# Swapping side chains in a minibinder against a PqqD family chaperone

The target is a lasso peptide biosynthesis PqqD family chaperone from Pseudonocardiaceae.

Target sequence: MTLRLAEHVSLTSTADGAVLLDERTSRFWQLNPTGYTVLRTLLDGGDHDQVVGLLQTSSDVDPSQISADIADVVDQLCAAQLVVRR

Starting binder, the first baseline: SIRELIRQMRKGQKEKGFLFIREGVKLSKRQARLWLKLVRERRKKRPGKGPFTIEELIEILKEIMEIEKNQ

In silico complex, binder last:
């Protein structure tokens, strides 16, 4: 499975995460630092397990909860049409 | 509005949470085009400076408000 940014979506990384703009609707979304790590890693060809591993080193959250949170954020990104699954 | 988006960006800086995405504010198409233009221009002026701070993005939004105010 791979992700790519939807056409007409721009991503601006920030010191505090990221901002996404959907250029078709002029809507903005905001990601926190962890959310940007998830998105960037998956856009760069990483897989789910790599992202879980990255987040485990910075959190006391259980890996299964981390895995569920990642899936949920990816689902939200897809539902908002900000990314496309392959 | 731009002021509402600024408030949400500042609120996002203060929010505690492990992993989230938040839908922000819809702007006009002209405002979104100005955002893209001004982000691009500022990035060219700061090579090697790393990612924008939220305050730098807020300054861009304030610049858009000034441009619209003078029309």
């Amino acid at each position: 499975m791979t992700l790519r940014l939807a056409e007409h979506v721009s991503l601006t990384s920030t010191a505090d995460g990221a901002v996404l703009l959907d250029e078709r609707t002029s809507r903005f979304w905001q990601l926190n630092p962890t959310g940007y790590t998830v998105l960037r890693t998956l856009l760069d060809g990483g897989d789910h397990d790599q992202v879980v591993g990255l987040l485990q080193t910075s959190s006391d959250v259980d890996p299964s909860q981390i895995s569920a949170d990642i899936a949920d954020v990816v689902d939200q990104l897809c539902a908002a049409q900000l990314v496309v699954r392959r | 509005s731009i002021r509402e988006l600024i408030r949400q960006m500042r609120k996002g800086q203060k929010e505690k949470g492990f992993l989230f995405i938040r839908e922000g504010v819809k702007l006009s198409k002209r405002q979104a085009r100005l955002w893209l233009k001004l982000v691009r221009e500022r990035r060219k002026k700061r090579p090697g400076k790393g990612p924008f701070t939220i305050e730098e993005l807020i300054e861009i939004l304030k610049e858009i408000m000034e441009i619209e105010k003078n029309q």

Every verdict on binding is a prediction from a modeled interface, so structures and outcomes alike are computed, not measured.

## Mutant 1

What does p.Phe18His + p.Lys26Gly, a pair of loop swaps, do to the binder?

Result: It ranks about the same, and the baseline stays. Binder Phe18 lies against target Thr34, Leu55, Ser59, Val61 and Ile66, whereas His18 keeps only a backbone hydrogen bond to target Asn32. Binder Gly26 gives up the lysine's packing with target Arg27. New contacts from binder Trp35 to target Val19 and Leu21 may offset these losses.

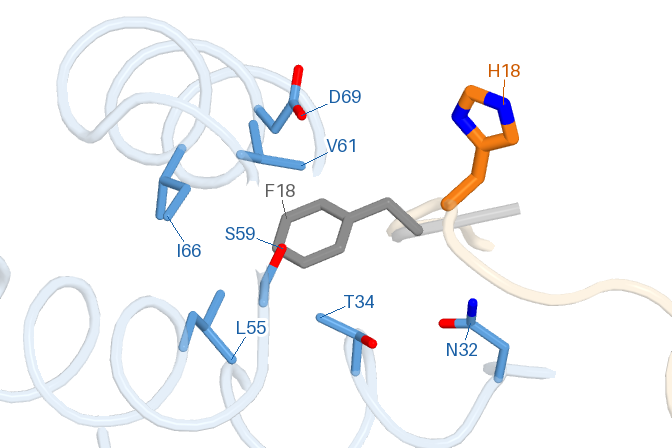
The p.Phe18His swap, old side chain gray and new orange, with target residues including Asn32, Thr34, Leu55 and Ile66 in blue. Dashes in these pictures mark polar contacts in a single prediction; the discussion ignores those that don't recur across predictions.

## Mutant 2

How does the binder fare with p.Met9Phe + p.Phe20Lys, in its first helix and the following loop?

Result: This mutant ranks better and becomes the baseline. Binder Phe9 keeps the methionine's contact with target Val19 and also reaches Gln30. Binder Lys20 holds target Asn32 as the phenylalanine does, through packing and backbone hydrogen bonds. Nearby, binder Leu19 gains target Leu55 and takes over a backbone hydrogen bond to Thr34 from binder Phe18. A ring at position 9 may cover the target's strands better, but neither swap is tested alone.

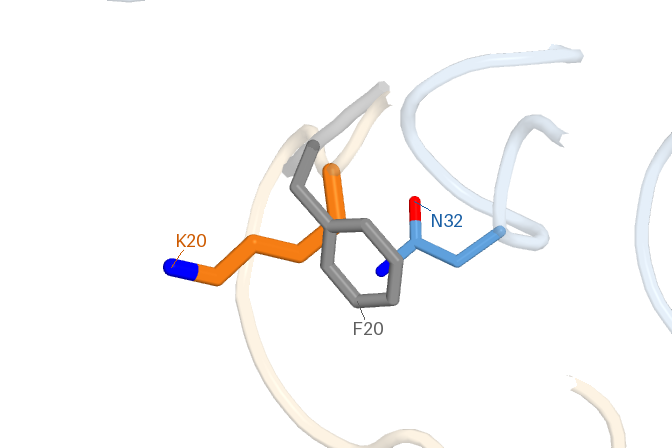
The p.Phe20Lys swap beside target Asn32.

## Mutant 3

What follows when p.Gln13Tyr puts an aromatic ring in the first helix?

Result: The predicted effect is negative, so the swap is dropped. Binder Gln13 only grazes target Asp16, and Tyr13 is just as loosely associated with target Gln30. The ring may be too bulky here, though these faint contacts do not explain the decline.

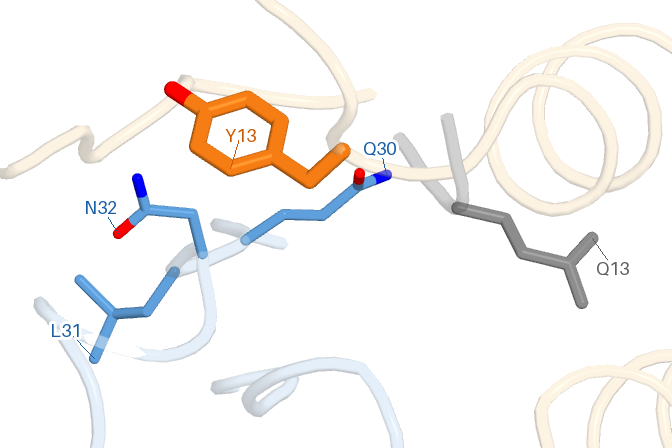
The p.Gln13Tyr swap near target Gln30, Leu31 and Asn32, with the old binder overlaid on the new pose.

## Mutant 4

Does p.Lys29Glu, a charge reversal in the second helix, shift the ranking?

Result: The ranking is essentially unchanged, and the baseline keeps its lysine. Binder Lys29 skims target Arg24 and Ser26, while Glu29 skims only Ser26. Charge probably matters little because neither side chain is closely engaged.

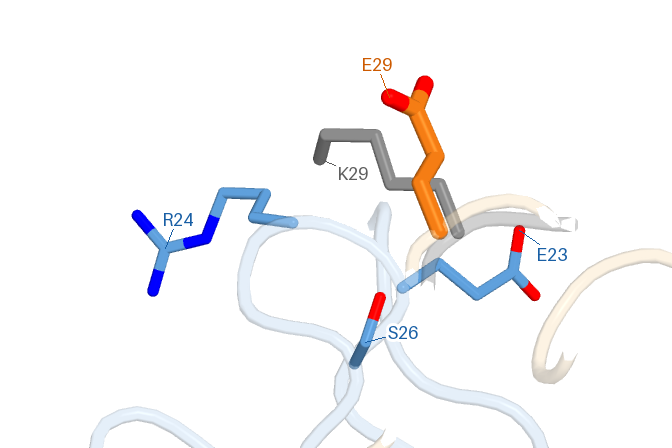
The p.Lys29Glu swap with target Glu23, Arg24 and Ser26.

## Mutant 5

Where does p.Gly24Trp + p.Arg43Gly, altering the binder's strand and second helix, rank?

Result: It ranks far worse and is discarded. Binder Trp24 retains the glycine's backbone pairing with target Phe28 and adds packing against it. Binder Gly43 loses the arginine's marginal contact with target Thr12, and binder Leu19 loses its hydrogen bond to target Thr34 and its contact with Leu55. Tryptophan may crowd the paired strands, or glycine may loosen the helix; the two cannot be separated here.

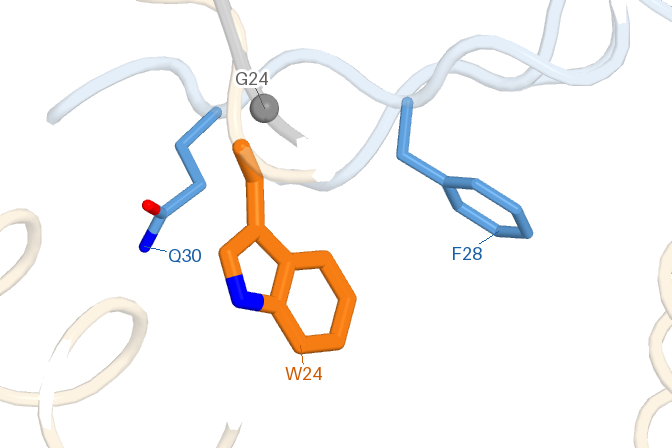
The p.Gly24Trp swap with target Phe28 and Gln30.

## Mutant 6

What happens when p.Gln8Ser + p.Gln13Ala shortens two side chains in the first helix?

Result: The predicted effect is positive, and both swaps enter the baseline. Before and after, binder positions 8 and 13 make only glancing contact, around target Gln30 and Asp16. Elsewhere, binder Phe9 gains target Phe28, while binder Ile54 leaves target Thr14 and Asp16. Smaller side chains may let the helix settle more snugly, which would also fit the decline with Tyr13.

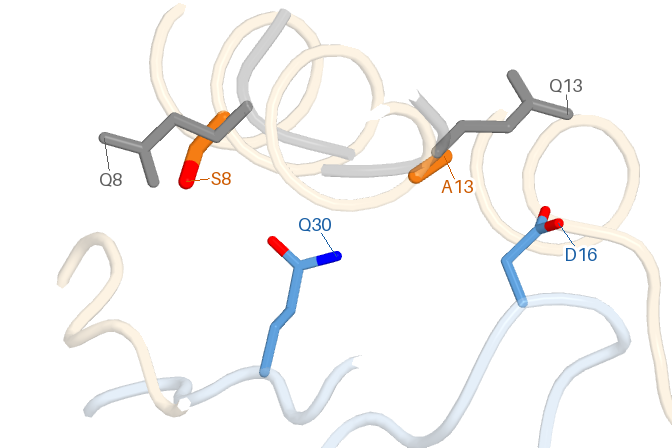
The p.Gln8Ser + p.Gln13Ala swaps with target Asp16 and Gln30.

## Mutant 7

How does p.Ser8Thr + p.Pro51Lys, in the first helix and the loop before the third, compare?

Result: It ranks roughly level with the baseline, and neither swap is kept. Binder Thr8, like serine, hardly meets target Gln30. Binder Lys51 rests against target Ser13 and Thr14 just as proline does, suggesting that this contact does not require proline's rigid ring.

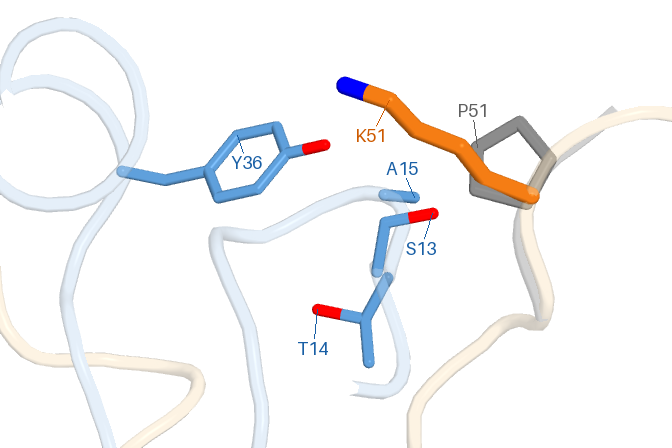
The p.Pro51Lys swap with target Ser13, Thr14, Ala15 and Tyr36.

## Mutant 8

What is the predicted effect of p.Ser8Tyr, alone in the first helix?

Result: It is negative, so serine stays. Where binder Ser8 only brushes target Gln30, Tyr8 packs against it and hydrogen bonds to its backbone. However, neighboring binder Phe9 loses both target Phe28 and Gln30. The large ring appears to gain its contacts at the expense of more useful ones.

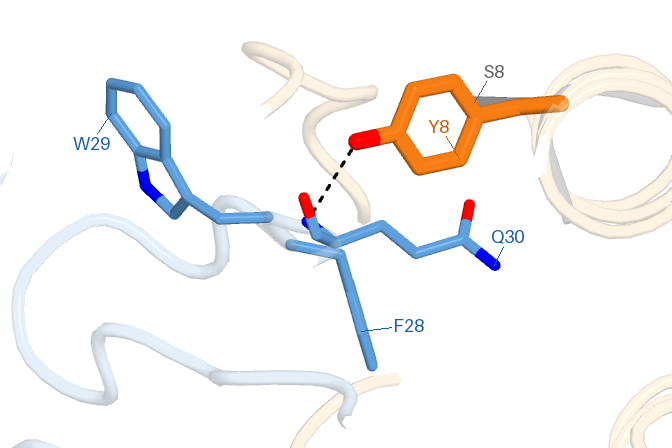
The p.Ser8Tyr swap with target Phe28, Trp29 and Gln30.

## Mutant 9

How does the design respond to p.Gly12Asp + p.Arg43Glu, which places acids in the first two helices?

Result: The mutant ranks worse and is set aside. Binder Asp12 presses on target Gln30, which glycine scarcely reaches, and binder Glu43 lacks the arginine's light touch on target Thr12. Binder Phe9 also loses target Phe28. Crowding near target Gln30 could be responsible, but so could removing binder Arg43, a change shared with mutant 5.

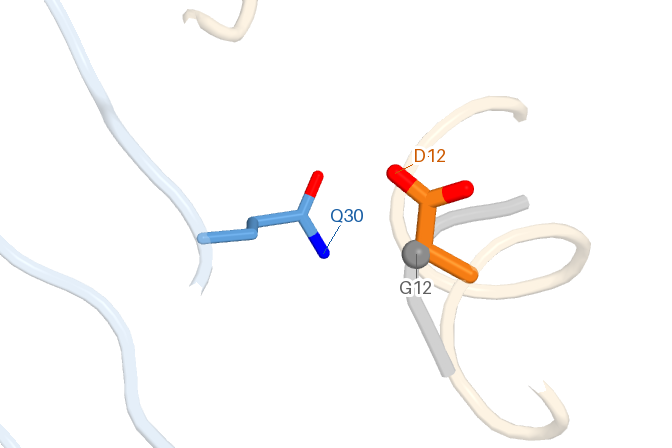
The p.Gly12Asp swap beside target Gln30.

## Mutant 10

What comes of enlarging a loop aromatic with p.Phe52Trp?

Result: The predicted effect is neutral, leaving the baseline as it is. Binder Trp52 preserves the packing with target Thr12 and the backbone pairing with Ala15, and adds contact with Thr14. Adjacent binder Pro51 loses target Ser13, so the larger ring may simply trade one contact for another.

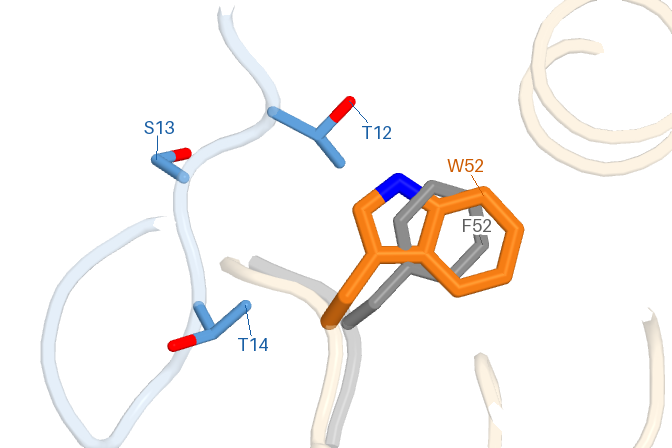
The p.Phe52Trp swap with target Thr12, Ser13 and Thr14.

## Mutant 11

How does p.Leu19Asp + p.Leu57Met, in the loop before the strand and in the third helix, rank?

Result: It ranks worse, and both leucines remain. Binder Leu19 nestles among target Thr34, Leu55, Asp69 and Ile70, whereas Asp19 leaves this patch and only skirts target Asn32 and Asp72. Binder Met57 contacts target Thr14 and Val19 instead of Thr12. A carboxylate plausibly suits a largely nonpolar patch with an acidic neighbor poorly, although the methionine may contribute too.

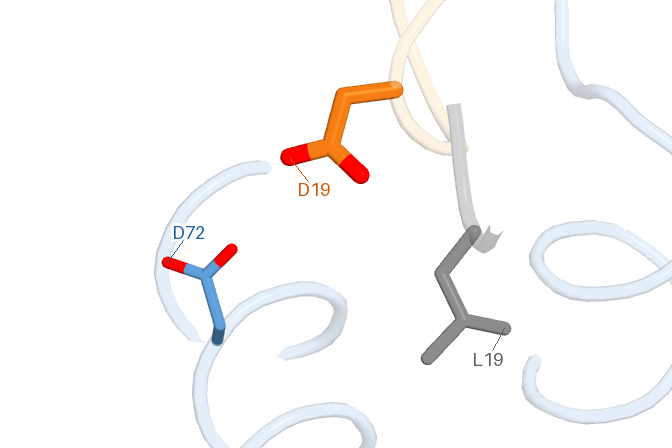
The p.Leu19Asp swap near target Asp72, with the old binder overlaid on the new pose.

## Mutant 12

What do the adjacent loop swaps p.Phe18Tyr + p.Leu19Trp do?

Result: The ranking hardly moves, and the baseline is retained. Both positions leave the patch around target Thr34 and Leu55: binder Tyr18 has no lasting contact, and Trp19 lies against target Gln30, Leu31 and Asn32. Binder Lys16 gains a salt bridge to target Asp16. The loop seems to have a second arrangement that serves about equally well.

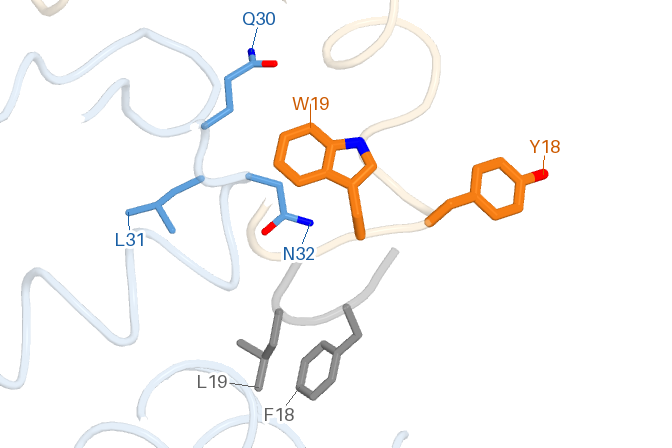
The p.Phe18Tyr + p.Leu19Trp swaps with target Gln30, Leu31 and Asn32, the old binder overlaid on the new pose.

## Mutant 13

Does p.Ile21Leu, which moves a side-chain branch on the binder's strand, make a difference?

Result: The mutant ranks better and is the new baseline. Binder Leu21 keeps the isoleucine's contacts with target Trp29, Leu31, Gln76 and Leu77 and extends to Leu82. Binder Leu19 also picks up target Val73. Since the two isomers are equal in size, the gain probably reflects a closer match of shape to this hydrophobic pocket.

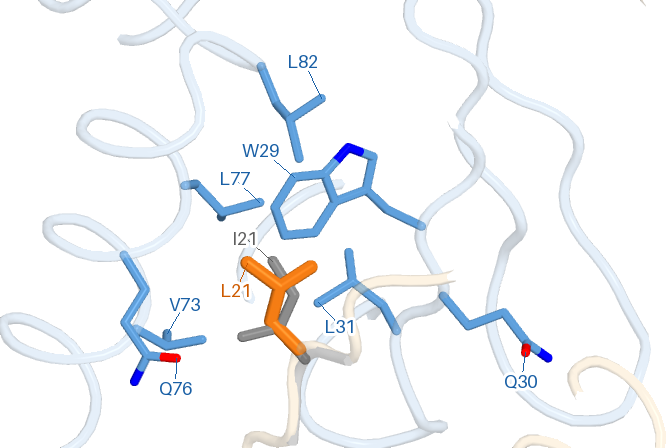
The p.Ile21Leu swap among target Trp29, Leu31, Val73, Gln76, Leu77 and Leu82.

## Mutant 14

What is the outcome of p.Phe18Met + p.Glu23Ala, in the loop and the strand after it?

Result: The predicted effect is negative, and neither swap carries forward. Binder Met18 keeps target Thr34 but loses Leu55, Ile66 and Asp69. Binder Ala23 still touches target Trp29 but cannot form the glutamate's salt bridge with Arg27. Because mutants 1 and 12 tolerate losing binder Phe18, the missing charge pair is the likelier cause.

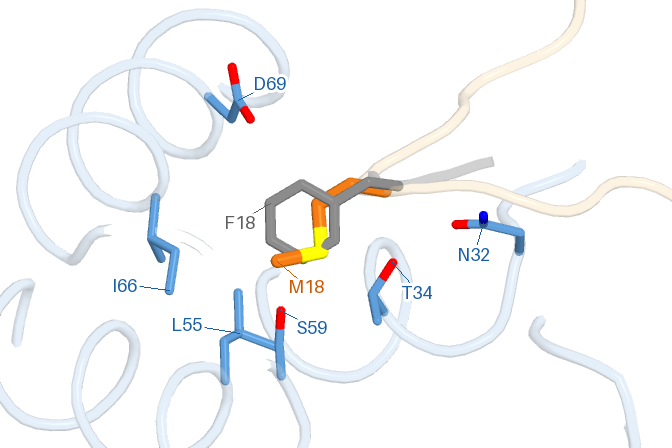
The p.Phe18Met swap with target residues including Thr34, Leu55, Ile66 and Asp69.

## Mutant 15

How does the binder take p.Val25Glu + p.Leu27Gln, two polar swaps around the end of its strand?

Result: It ranks worse, so the baseline stands. Binder Glu25 loses the valine's backbone pairing with target Phe28. Binder Gln27, like leucine, pairs with target Ser26 and lies against Phe28, but binder Phe9 loses its contact with that residue. Valine favors strand geometry, so replacing it may fray the pairing, though neither swap is isolated.

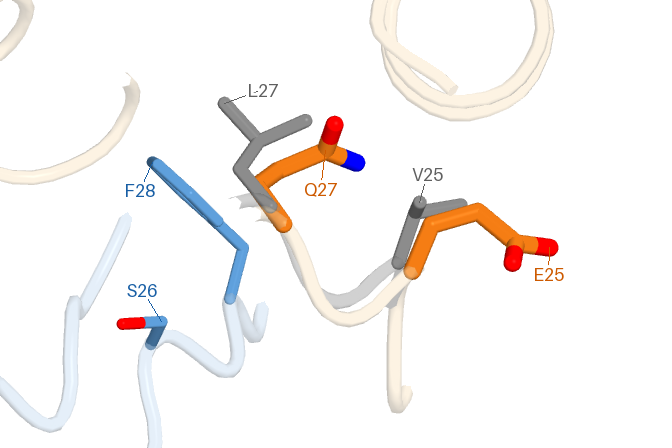
The p.Val25Glu + p.Leu27Gln swaps with target Ser26 and Phe28.

## Mutant 16

What does p.Phe9Met + p.Leu27Gly do, in the first helix and the loop after the strand?

Result: Its predicted effect is negative, and the pair is rejected. Binder Met9 keeps target Val19 and makes a backbone hydrogen bond to Gln30, but loses the ring's packing with Phe28 and Gln30. Binder Gly27 still pairs with target Ser26 but has no side chain to offer Phe28. Uncovering this target aromatic at both positions probably explains the decline.

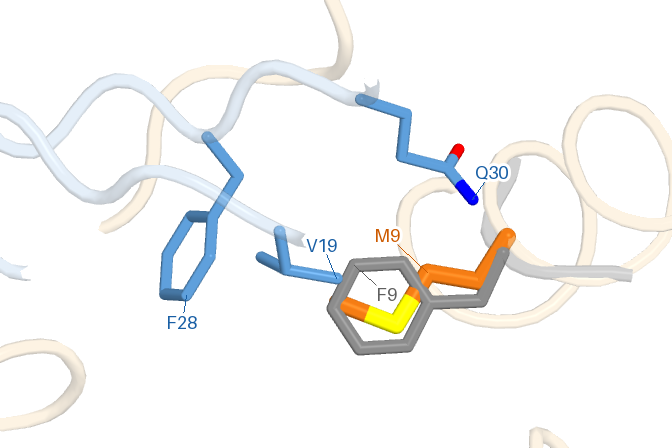
The p.Phe9Met swap with target Val19, Phe28 and Gln30.

## Mutant 17

Where does p.Lys29Leu + p.Leu36His, both in the second helix, leave the design?

Result: It ranks worse, and the baseline is unchanged. Binder Leu29 turns a faint contact with target Ser26 into a backbone hydrogen bond. Binder His36 stays against target Glu23 and adds a hydrogen bond to it, but loses the leucine's contact with target Leu21. As position 29 tolerates glutamate, lost nonpolar packing at position 36 is the more plausible cause.

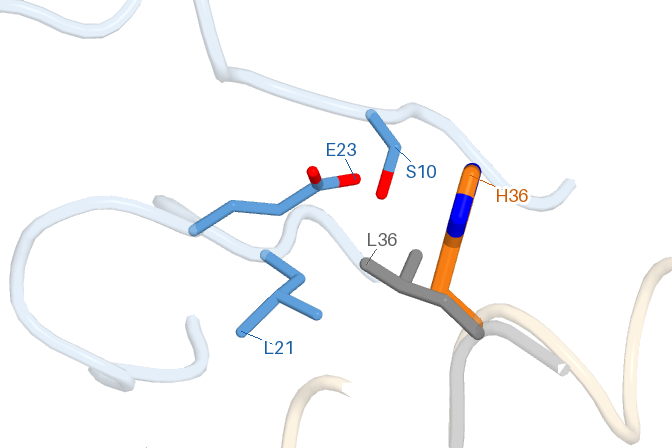
The p.Leu36His swap with target Ser10, Leu21 and Glu23.

## What this target wants from a binder

The best design is mutant 13, carrying p.Gln8Ser + p.Met9Phe + p.Gln13Ala + p.Phe20Lys + p.Ile21Leu. It ranks far better than the starting binder, and its interface is predicted with confidence.

Final sequence: SIRELIRSFRKGAKEKGFLKLREGVKLSKRQARLWLKLVRERRKKRPGKGPFTIEELIEILKEIMEIEKNQ

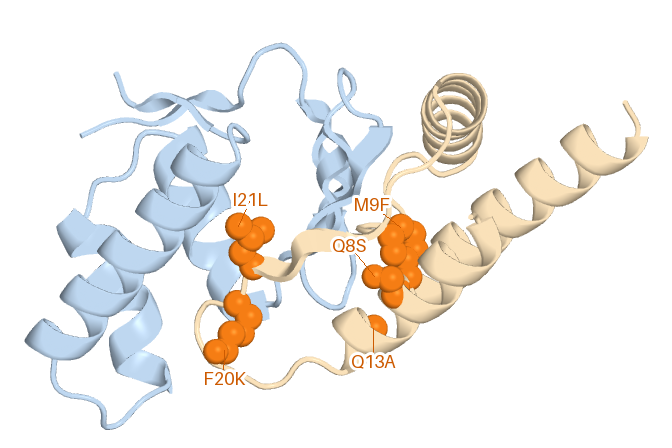
The whole final complex, with the target pale blue, the binder pale orange and side chains that differ from the start as orange spheres.

The predictions favor a binder whose residues 20 to 27 pair backbone to backbone with target Asn32, Gln30, Phe28 and Ser26. Along this stretch, the clearest preference is leucine over isoleucine at binder position 21, in the pocket lined by target Trp29, Leu31, Leu77 and Leu82. Paired swaps also support keeping binder Glu23 opposite target Arg27, followed by binder Gly24 and Val25.

Around the strand, the predictions favor nonpolar cover: binder Phe9 and Leu27 on target Phe28, binder Leu19 near target Leu55 and Ile70, and binder Leu36 on target Leu21. Small side chains suit binder positions 8 and 13, while positions 18, 29, 51 and 52 accept some variation.

The changes to avoid are tyrosine at binder position 8 or 13 and, less certainly because they come in pairs, bulk at 24, acids at 12, 19 or 25, and loss of Glu23 or Arg43. In these models, an added contact often fails to help when it displaces packing already in place.